Residue changes in a nanobody binder directed at bacterial enamine deaminase RidA

The target is enamine deaminase RidA from Bacteria; the sequence used may be one domain of it. RidA proteins clear reactive enamine and imine intermediates from metabolism. The binder is a nanobody of 114 residues. All structures and binding effects described here are model estimates, and none has been tested by experiment.

Target sequence (RidA): MEYLTSANTPAHLPFSEAVRVGHTVYLSGQIGLIPGTSELANDNFDQEARQVMSNIKTTLETHRMSMADLVKCTVMLTDIKEFGRFNQVYKSFFQAPFPARSAFVVKELALGAQVEVECIAALSQ

Starting binder sequence (nanobody): QVQLVESGGGLVQAEGSLRLSCLVSGDIPSSGYLGWYRQAPGKQREFVARILGGGTTYYADSVRGRFTISKDNSKKTLYLQMGSLQPEDTAVYYCRLYKSDSYWGQGTQVTVSS

Predicted structure:
Amino acid sequence: MEYLTSANTPAHLPFSEAVRVGHTVYLSGQIGLIPGTSELANDNFDQEARQVMSNIKTTLETHRMSMADLVKCTVMLTDIKEFGRFNQVYKSFFQAPFPARSAFVVKELALGAQVEVECIAALSQ
Amino acid sequence: QVQLVESGGGLVQAEGSLRLSCLVSGDIPSSGYLGWYRQAPGKQREFVARILGGGTTYYADSVRGRFTISKDNSKKTLYLQMGSLQPEDTAVYYCRLYKSDSYWGQGTQVTVSS
Repeated sequence: MEYLTSANTPAHLPFSEAVRVGHTVYLSGQIGLIPGTSELANDNFDQEARQVMSNIKTTLETHRMSMADLVKCTVMLTDIKEFGRFNQVYKSFFQAPFPARSAFVVKELALGAQVEVECIAALSQ
Repeated sequence: QVQLVESGGGLVQAEGSLRLSCLVSGDIPSSGYLGWYRQAPGKQREFVARILGGGTTYYADSVRGRFTISKDNSKKTLYLQMGSLQPEDTAVYYCRLYKSDSYWGQGTQVTVSS
């Protein structure tokens, strides 16, 4: 079992960036934080959603994985009306086949984020 | 459509106080947020404070303990109570509503003299 971290996840926070258990990697959820800051990239929803997916991609690459290793993602929105806009952004980060997915609405997310995505990766053999 | 109108800016001496108001025409969303941003001459616009629909507040480190954000849903008004003002707080202050897209006010000038 390996607890993964990087400079993008400060050591004082009460969670790991990811945890590897055998061939499965559980990633912490990502909100649209601008790298190296506590500010959201949120001039609009599309930018915020893109930042979330980019942060996931960066986390994977830091630990020698890629978006193609993702097998499950959970999408948390604060407004179901944004689902179509989210899907367009999300789709642009993958080539088929896509990970399994759940999506639903929550009351609030940290820092006033309007989307959070949590993913699980599976490594080959 | 949403419109935002700020008021309450002006000239104030250092260590003084000022209260900004932002009138929101339209409904204040339960799942987005209202906030204050500021822009000093020659600088990028920066976050000051935000309040979520449920009342949770967040502040930039530079203003924590000196500024208080609040809202009155019945008056559709967002407030920023600014205390212990310093010359570095001089900026145009903008009200923002964020729900999917951003809606911005025209801004109100705050000038803090030494």

Residues are numbered sequentially along each chain as shown, not by an antibody scheme. The target site is built mostly from loops: Glu39, Leu40, Asn42, Asp43, Asn44, Thr78, Asp79, Glu108, Leu109, Ala110, Leu111, Gly112 and Gln114. Helices add Phe45, Glu82 and Arg85. The surface is therefore rich in acidic and amide side chains, with a small greasy patch around Leu111.

In the starting model, binder CDR2 covers the stretch from Glu108 to Gly112. Arg50 and Tyr58 both hydrogen-bond to the backbone of target Leu111, and Leu52 lies against Glu108 and Gly112. Binder CDR3 covers the stretch from Asn42 to Phe45 and reaches Asp79, Glu82, Arg85 and Gln114. Tyr33 in CDR1 hydrogen-bonds to Asn42 and packs against Gly112, while framework Phe47 rests on Glu39. Each trial below alters the baseline, meaning the best design so far.

Trial 1. The change is Gly53Lys, in CDR2 of the binder. Gly53 has only marginal contact with target Glu108. The change is computed to be neutral, and the baseline stays as it is. Lys53 finds no lasting partner on the target, although binder Ser31 gains a hydrogen bond to target Asp79. A positive charge in an acidic neighborhood might be expected to help, but without a settled contact it probably contributes little.

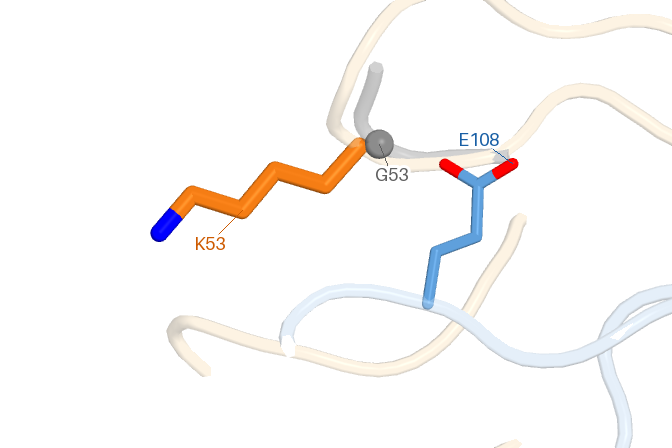
Close-up of Gly53Lys on the binder, with the old side chain in gray, the new one in orange and target Glu108 in blue. In every panel, a dashed line is a polar contact in that particular model; the text goes by what most predictions agree on, which may be fewer bonds.

Trial 2. The change is Tyr58Arg, also in CDR2. Tyr58 packs on target Leu111 and hydrogen-bonds to its backbone. Arginine here is predicted to bind worse, so Tyr58 is kept. Arg58 still lies against Leu111, but its hydrogen bond now goes to target Ser38, and binder Tyr98 loses its bond to the backbone of Phe45. A likely reason is that a charged side chain suits greasy Leu111 less well than an aromatic ring does.

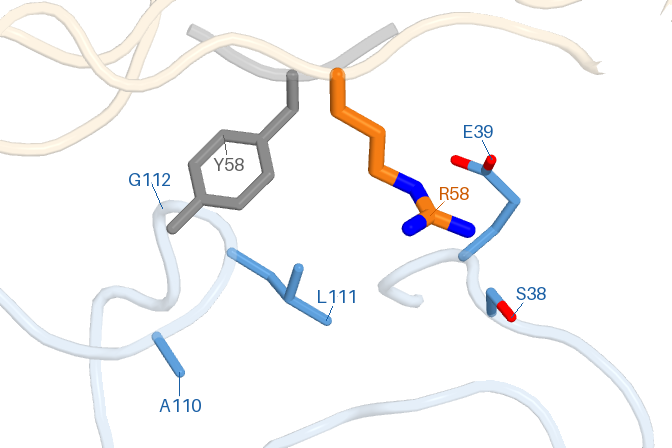
Close-up of Tyr58Arg on the binder, with target residues Ser38, Glu39, Ala110, Leu111 and Gly112.

Trial 3. The change is Arg50Lys, at a CDR2 position whose arginine hydrogen-bonds to the backbone of target Leu111. The design is predicted to bind better and becomes the new baseline, carrying Lys50. The lysine keeps the hydrogen bond and also packs on Leu111, while binder Tyr98 loses its bond to the backbone of Phe45. The added packing may account for the gain: lysine retains the positive charge and has a flexible, largely greasy chain.

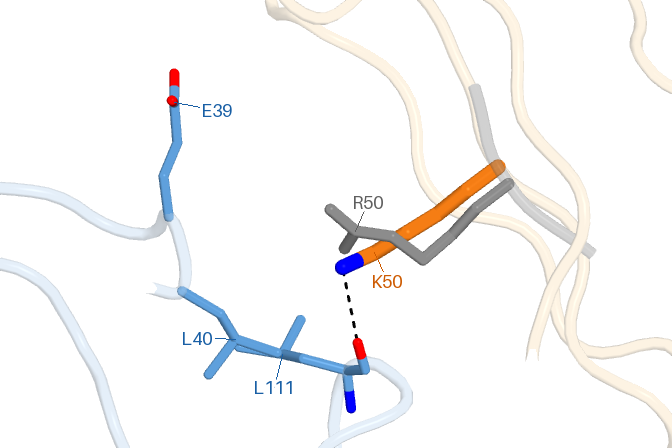
Close-up of Arg50Lys on the binder, with target residues Glu39, Leu40 and Leu111.

Trial 4. The change is Tyr58Leu, which returns to the tyrosine that both packs on target Leu111 and hydrogen-bonds to its backbone. It is computed to be unfavorable, and the baseline is unchanged. Leu58 still packs on Leu111 but cannot form the side-chain hydrogen bond, and neighboring Lys50 no longer packs there. Greasy contact alone seems insufficient at this position; the polar hydroxyl of tyrosine probably matters too.

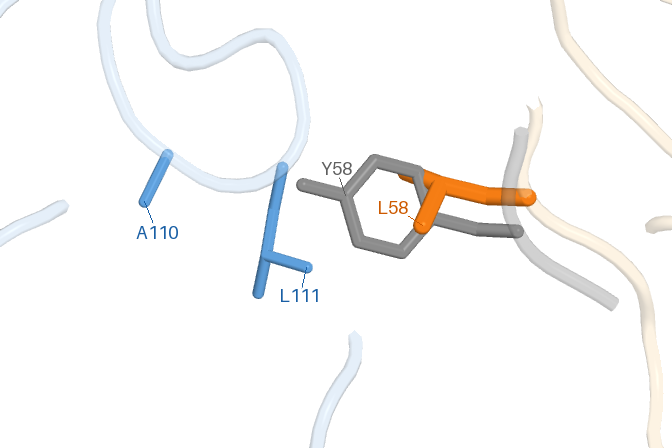
Close-up of Tyr58Leu on the binder, with target residues Ala110 and Leu111.

Trial 5. The change is Tyr98Val, in CDR3. Tyr98 packs on target Asn42, Asn44 and Gln114 and hydrogen-bonds to Glu48. With valine, the design is predicted to bind better, and Val98 joins Lys50 in the baseline. Val98 itself only grazes Asn42 and Gln114. Around it, binder Arg96 gains a salt bridge with target Asp43, and binder Asp101 packs on Asn44 and hydrogen-bonds to the backbone of Phe45; Ser102 loses its bond to the backbone of Asp43. The smaller side chain may let its neighbors settle closer to the target, which would offset the contacts lost.

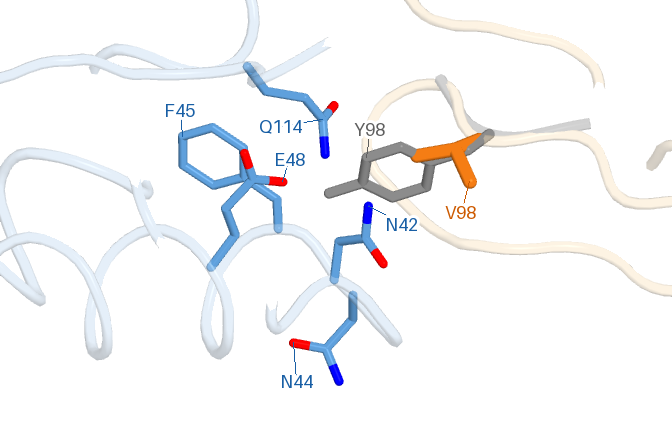
Close-up of Tyr98Val on the binder, with target residues Asn42, Asn44, Phe45, Glu48 and Gln114.

Trial 6. The change is Tyr33Arg, in CDR1. Tyr33 hydrogen-bonds to target Asn42 and packs on Gly112. Replacing it is computed to be strongly unfavorable, and Tyr33 remains. This happens despite a busy set of new contacts: Arg33 forms a salt bridge with Glu48, hydrogen-bonds to the backbone of Gly112, and packs on Gly112 and Gln114. Elsewhere, Thr56 bonds to Glu108 and the Lys99 backbone to Gln114, while the Ser100 backbone loses its bond to Gln114 and Asp101 its bond to the backbone of Phe45. The contacts do not fully explain so large a drop, though losing the aromatic ring and its bond to Asn42 may contribute.

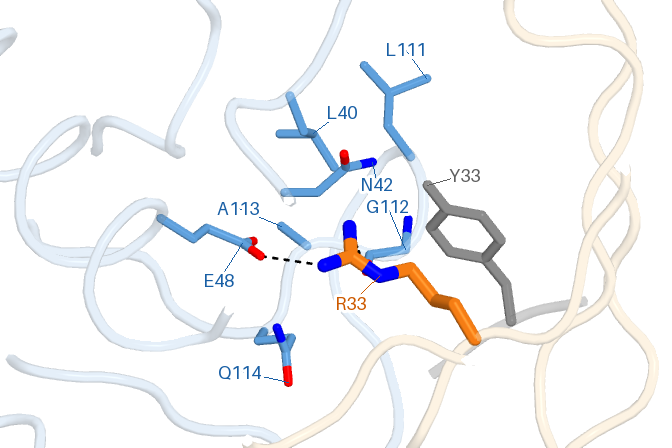
Close-up of Tyr33Arg on the binder, with target residues Leu40, Asn42, Glu48, Leu111, Gly112, Ala113 and Gln114.

Trial 7. The change is Leu52Phe, in CDR2, where leucine packs on target Glu108 and Gly112. The result is predicted to bind far worse, and Leu52 stays. The model does not settle on a reliable arrangement of the two proteins, so no new contacts can be described. Phenylalanine is greasy like leucine but bulkier, so limited room is a plausible cause.

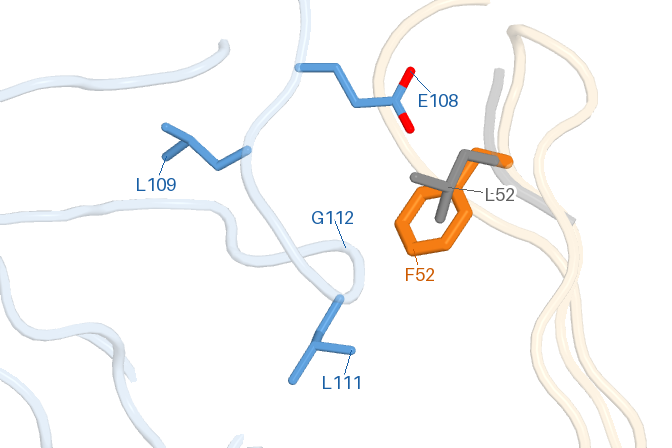
Close-up of Leu52Phe on the binder, with target residues Glu108, Leu109, Leu111 and Gly112.

Trial 8. The change is Leu52Val, at the same position and against the same target pair, Glu108 and Gly112. It is computed to make essentially no difference, and the baseline keeps leucine. Val52 packs on both residues as leucine does. Binder Thr56 gains a hydrogen bond to Glu108 and Val98 packs on Asn42, while the Gly54 backbone loses its bond to Glu108. Valine is also greasy and slightly smaller, which probably explains why it is tolerated.

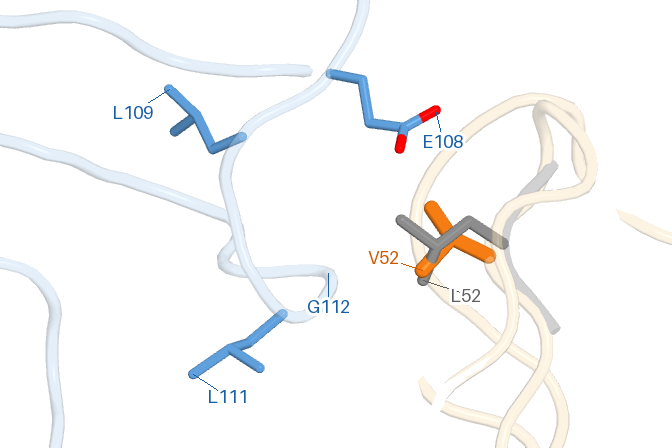
Close-up of Leu52Val on the binder, with target residues Glu108, Leu109, Leu111 and Gly112.

Trial 9. The change is Tyr58Pro, again replacing the tyrosine that packs on target Leu111 and bonds to its backbone. Proline is computed to be strongly unfavorable, and the baseline stands. The predicted complex is too uncertain to assign contacts. Proline has neither an aromatic ring nor a hydroxyl, and it stiffens the chain; any of these could be responsible.

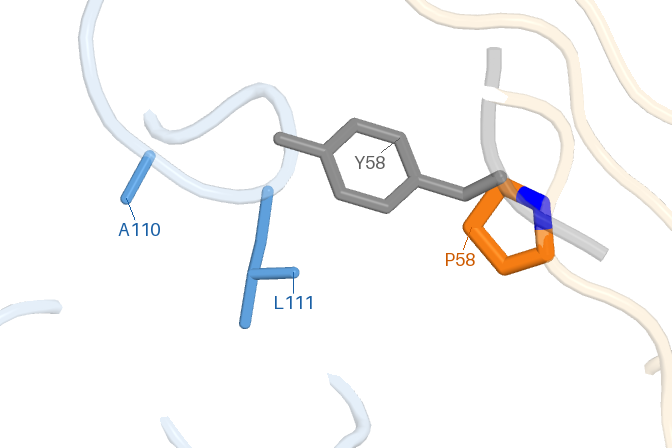
Close-up of Tyr58Pro on the binder, with target residues Ala110 and Leu111.

Trial 10. The change is Asp101Asn, in CDR3. Asp101 forms a salt bridge with target Arg85, packs on Asn44 and hydrogen-bonds to the backbone of Phe45. The exchange is predicted to bind about equally well, so aspartate is retained. Asn101 has only slight contact with Asp43, Asn44, Phe45 and Arg85, but binder Ser100 gains a hydrogen bond to Arg85. Asparagine is similar in size yet uncharged, which suggests that the salt bridge adds little net benefit in the model.

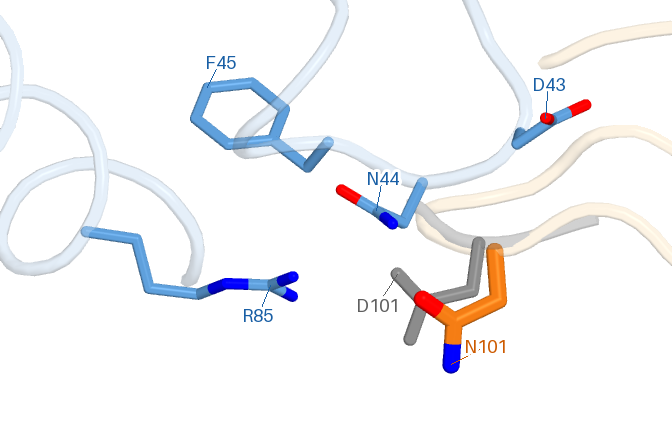
Close-up of Asp101Asn on the binder, with target residues Asp43, Asn44, Phe45 and Arg85.

Trial 11. The change is Arg96Lys, in CDR3. In the baseline, Arg96 hydrogen-bonds to both the side chain and the backbone of target Asn42 and forms a salt bridge with Asp43. Lysine is computed to be favorable, and the baseline now carries Lys50, Val98 and Lys96. Lys96 keeps only the bond to the Asn42 side chain. Nearby, Val98 packs on Gln114 and Ser102 hydrogen-bonds to the backbone of Asn42. The residue itself makes fewer contacts than before, so the gain is not clearly explained; the adjustments by its neighbors may be part of it.

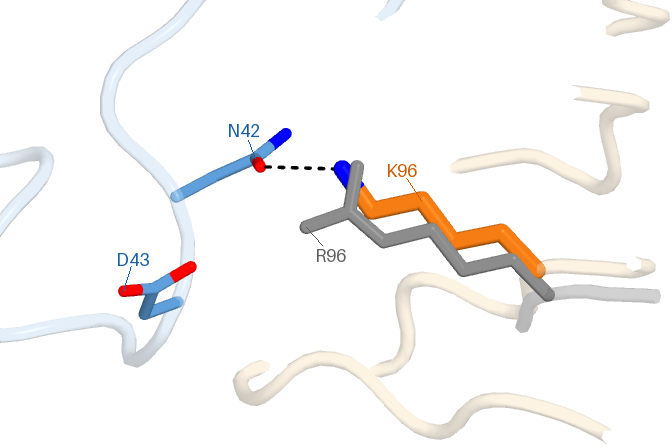
Close-up of Arg96Lys on the binder, with target residues Asn42 and Asp43.

Trial 12. The change is Gly32Asp, in CDR1, where glycine has no lasting contact with the target. This version is predicted to bind worse, and Gly32 is kept. Asp32 does gain contacts, a hydrogen bond to Thr78 and packing on Gln114. However, it also brings a negative charge to a region that includes target Asp79, and repulsion may outweigh the new bond.

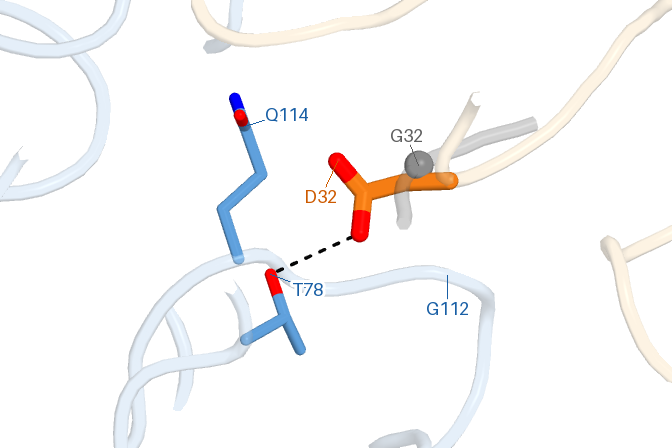
Close-up of Gly32Asp on the binder, with target residues Thr78, Gly112 and Gln114.

Trial 13. The change is Thr56Val, in CDR2. Thr56 makes slight contact with target Glu108. The effect is computed to be negligible, and threonine stays in the baseline. Val56 has no stable contact, while the Gly53 backbone gains a hydrogen bond to Glu108. With so little contact beforehand, little was available to lose.

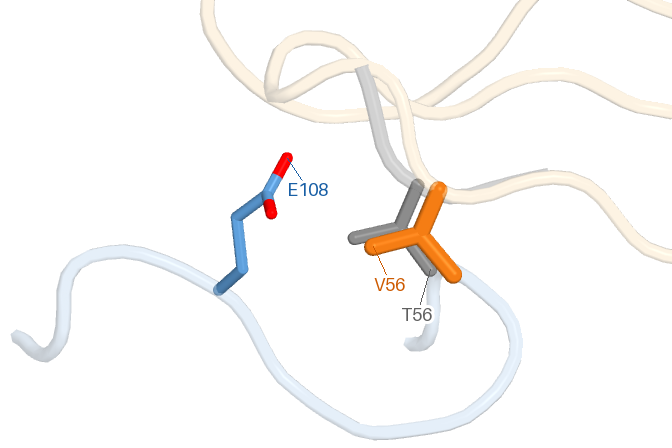
Close-up of Thr56Val on the binder, with target residue Glu108.

Trial 14. The change is Leu52Asp, at the CDR2 position that packs on target Glu108 and Gly112. It is predicted to bind far worse, leaving the baseline as before. Here too the model gives no dependable placement of the binder. Aspartate removes the greasy side chain and sets a negative charge near acidic Glu108, a combination likely to be repelled.

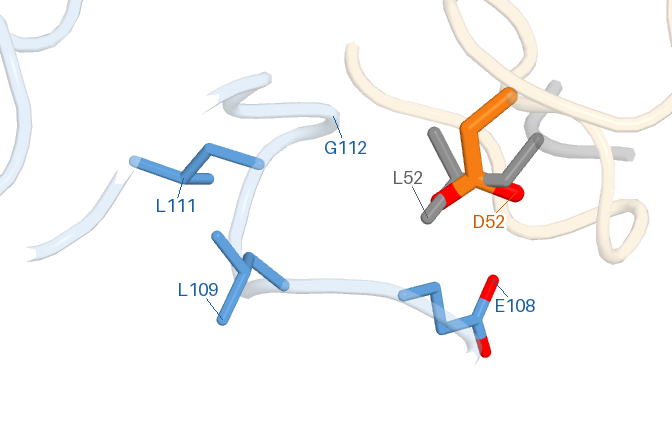
Close-up of Leu52Asp on the binder, with target residues Glu108, Leu109, Leu111 and Gly112.

Trial 15. The change is Ser102Lys, in CDR3. Ser102 hydrogen-bonds to the backbone of target Asn42, pairs backbone to backbone with Asp43, and packs on Asp43. Lysine is computed to be strongly unfavorable, and Ser102 remains. Lys102 keeps the backbone pairing and packing and adds a salt bridge with Asp43, but the bond to Asn42 is gone. Binder Ser100 gains a bond to Arg85 yet no longer packs on Glu82, and Val98 leaves Gln114. The long side chain may crowd this close contact, a cost the extra salt bridge does not appear to repay.

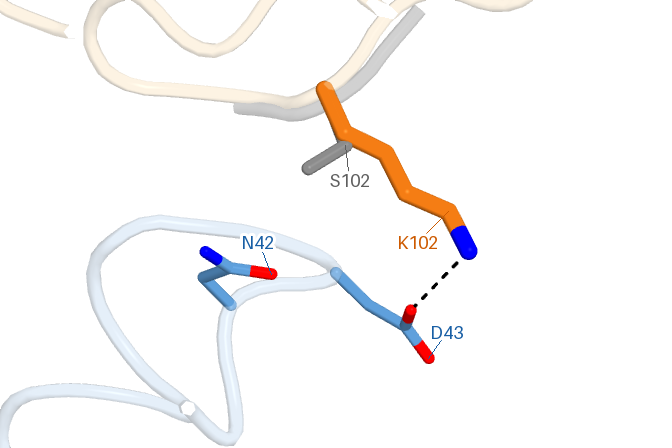
Close-up of Ser102Lys on the binder, with target residues Asn42 and Asp43.

Trial 16. The change is Gly54Leu, in CDR2, where the glycine backbone hydrogen-bonds to target Glu108. Leucine is predicted to bind no better and no worse, and the baseline is unaltered. The backbone bond persists, and Leu54 also packs on Lys107 and Glu108. Both are charged residues, so greasy contact with them probably earns little.

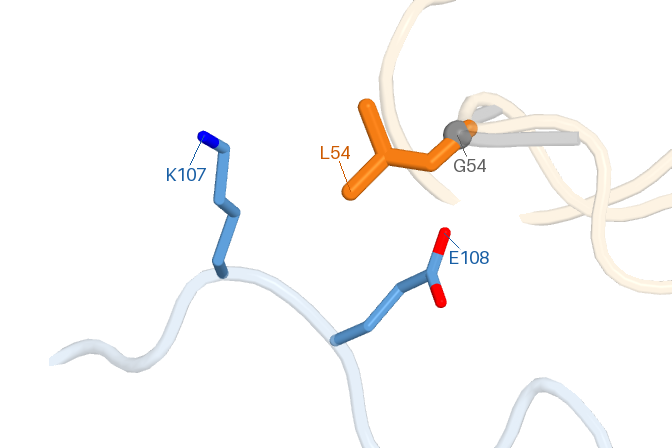
Close-up of Gly54Leu on the binder, with target residues Lys107 and Glu108.

Trial 17. The change is Ser31Ile, in CDR1. Ser31 lightly touches target Thr78 and Asp79. The change is computed to be neutral, and serine is retained. Ile31 packs more fully on both residues, but Val98 stops packing on Gln114. A greasy side chain gains little from polar Thr78 and charged Asp79, which may be why the added contact does not register.

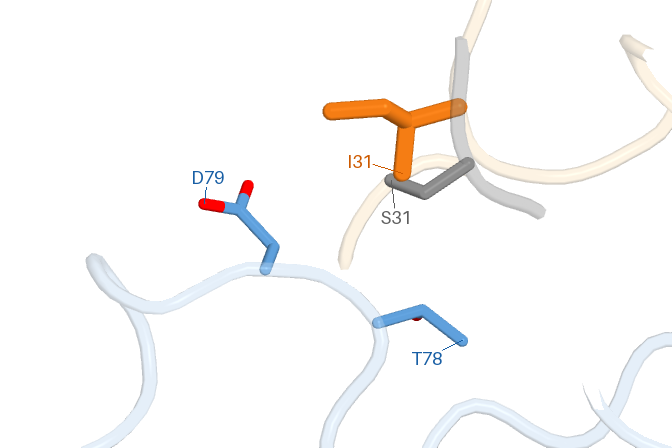
Close-up of Ser31Ile on the binder, with target residues Thr78 and Asp79.

Trial 18. The change is Ser31Thr, at the same edge position beside target Thr78 and Asp79. It is predicted to bind about as well as the baseline, which keeps Ser31. Thr31 has slight contact with Thr78 alone. Threonine is a small, polar side chain much like serine, so a minimal effect is unsurprising.

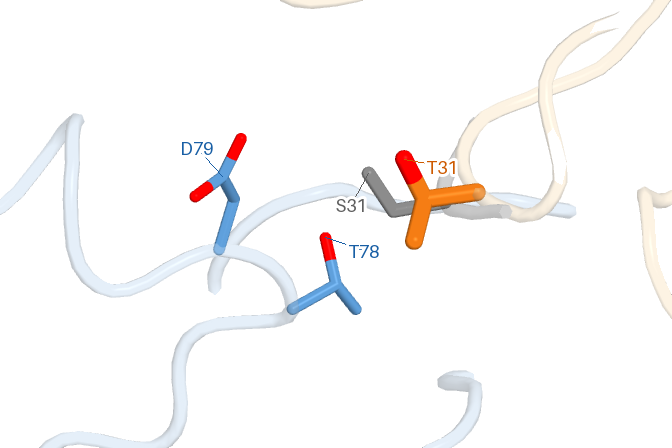
Close-up of Ser31Thr on the binder, with target residues Thr78 and Asp79.

The best design overall is the one reached in trial 11, which combines Arg50Lys + Tyr98Val + Arg96Lys. It is predicted to bind far better than the starting design, and its modeled interface is confident.

Final binder sequence (nanobody): QVQLVESGGGLVQAEGSLRLSCLVSGDIPSSGYLGWYRQAPGKQREFVAKILGGGTTYYADSVRGRFTISKDNSKKTLYLQMGSLQPEDTAVYYCKLVKSDSYWGQGTQVTVSS

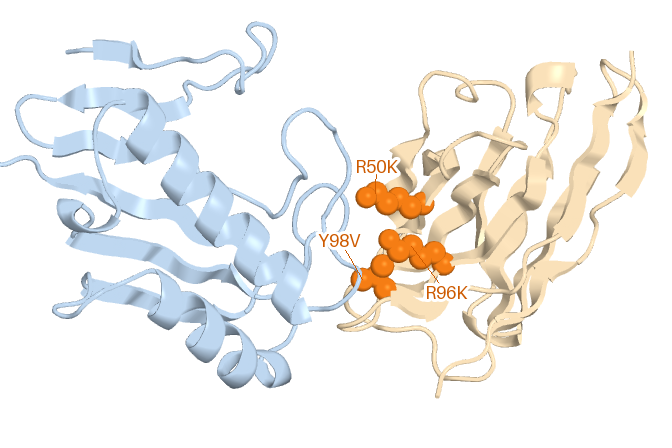
The whole final complex, with the target in pale blue, the binder in pale orange and the side chains that differ from the start shown as orange spheres.

Taken together, the predictions favor a binder that treats this site as two linked areas. Around target Leu111, they favor tyrosine at binder position 58, where arginine, leucine and proline all fare worse; the ring and the hydroxyl appear to work together. Lysine at position 50 is preferred to arginine and both packs on Leu111 and bonds to its backbone. Position 52, against Glu108 and Gly112, calls for a modest greasy side chain: leucine and valine score alike, while bulkier phenylalanine and charged aspartate are both strongly disfavored.

Around target Asn42 to Phe45, the predictions favor lysine over arginine at position 96 and small valine over tyrosine at position 98, though the contacts explain these gains only in part. Ser102 is best left small, since lysine there is costly even with a salt bridge to Asp43. Tyr33 links the two areas through Asn42 and Gly112, and arginine is a poor substitute. Asp101 tolerates loss of its charge.

The edge positions 31, 53, 54 and 56 accept the changes tried with little effect, so they offer freedom but no demonstrated gain. Aspartate is best avoided at positions 32 and 52, near acidic target residues. More broadly, a new salt bridge or extra contact is not a reliable sign of improvement here: Tyr33Arg and Ser102Lys both gain one and are still predicted to bind far worse.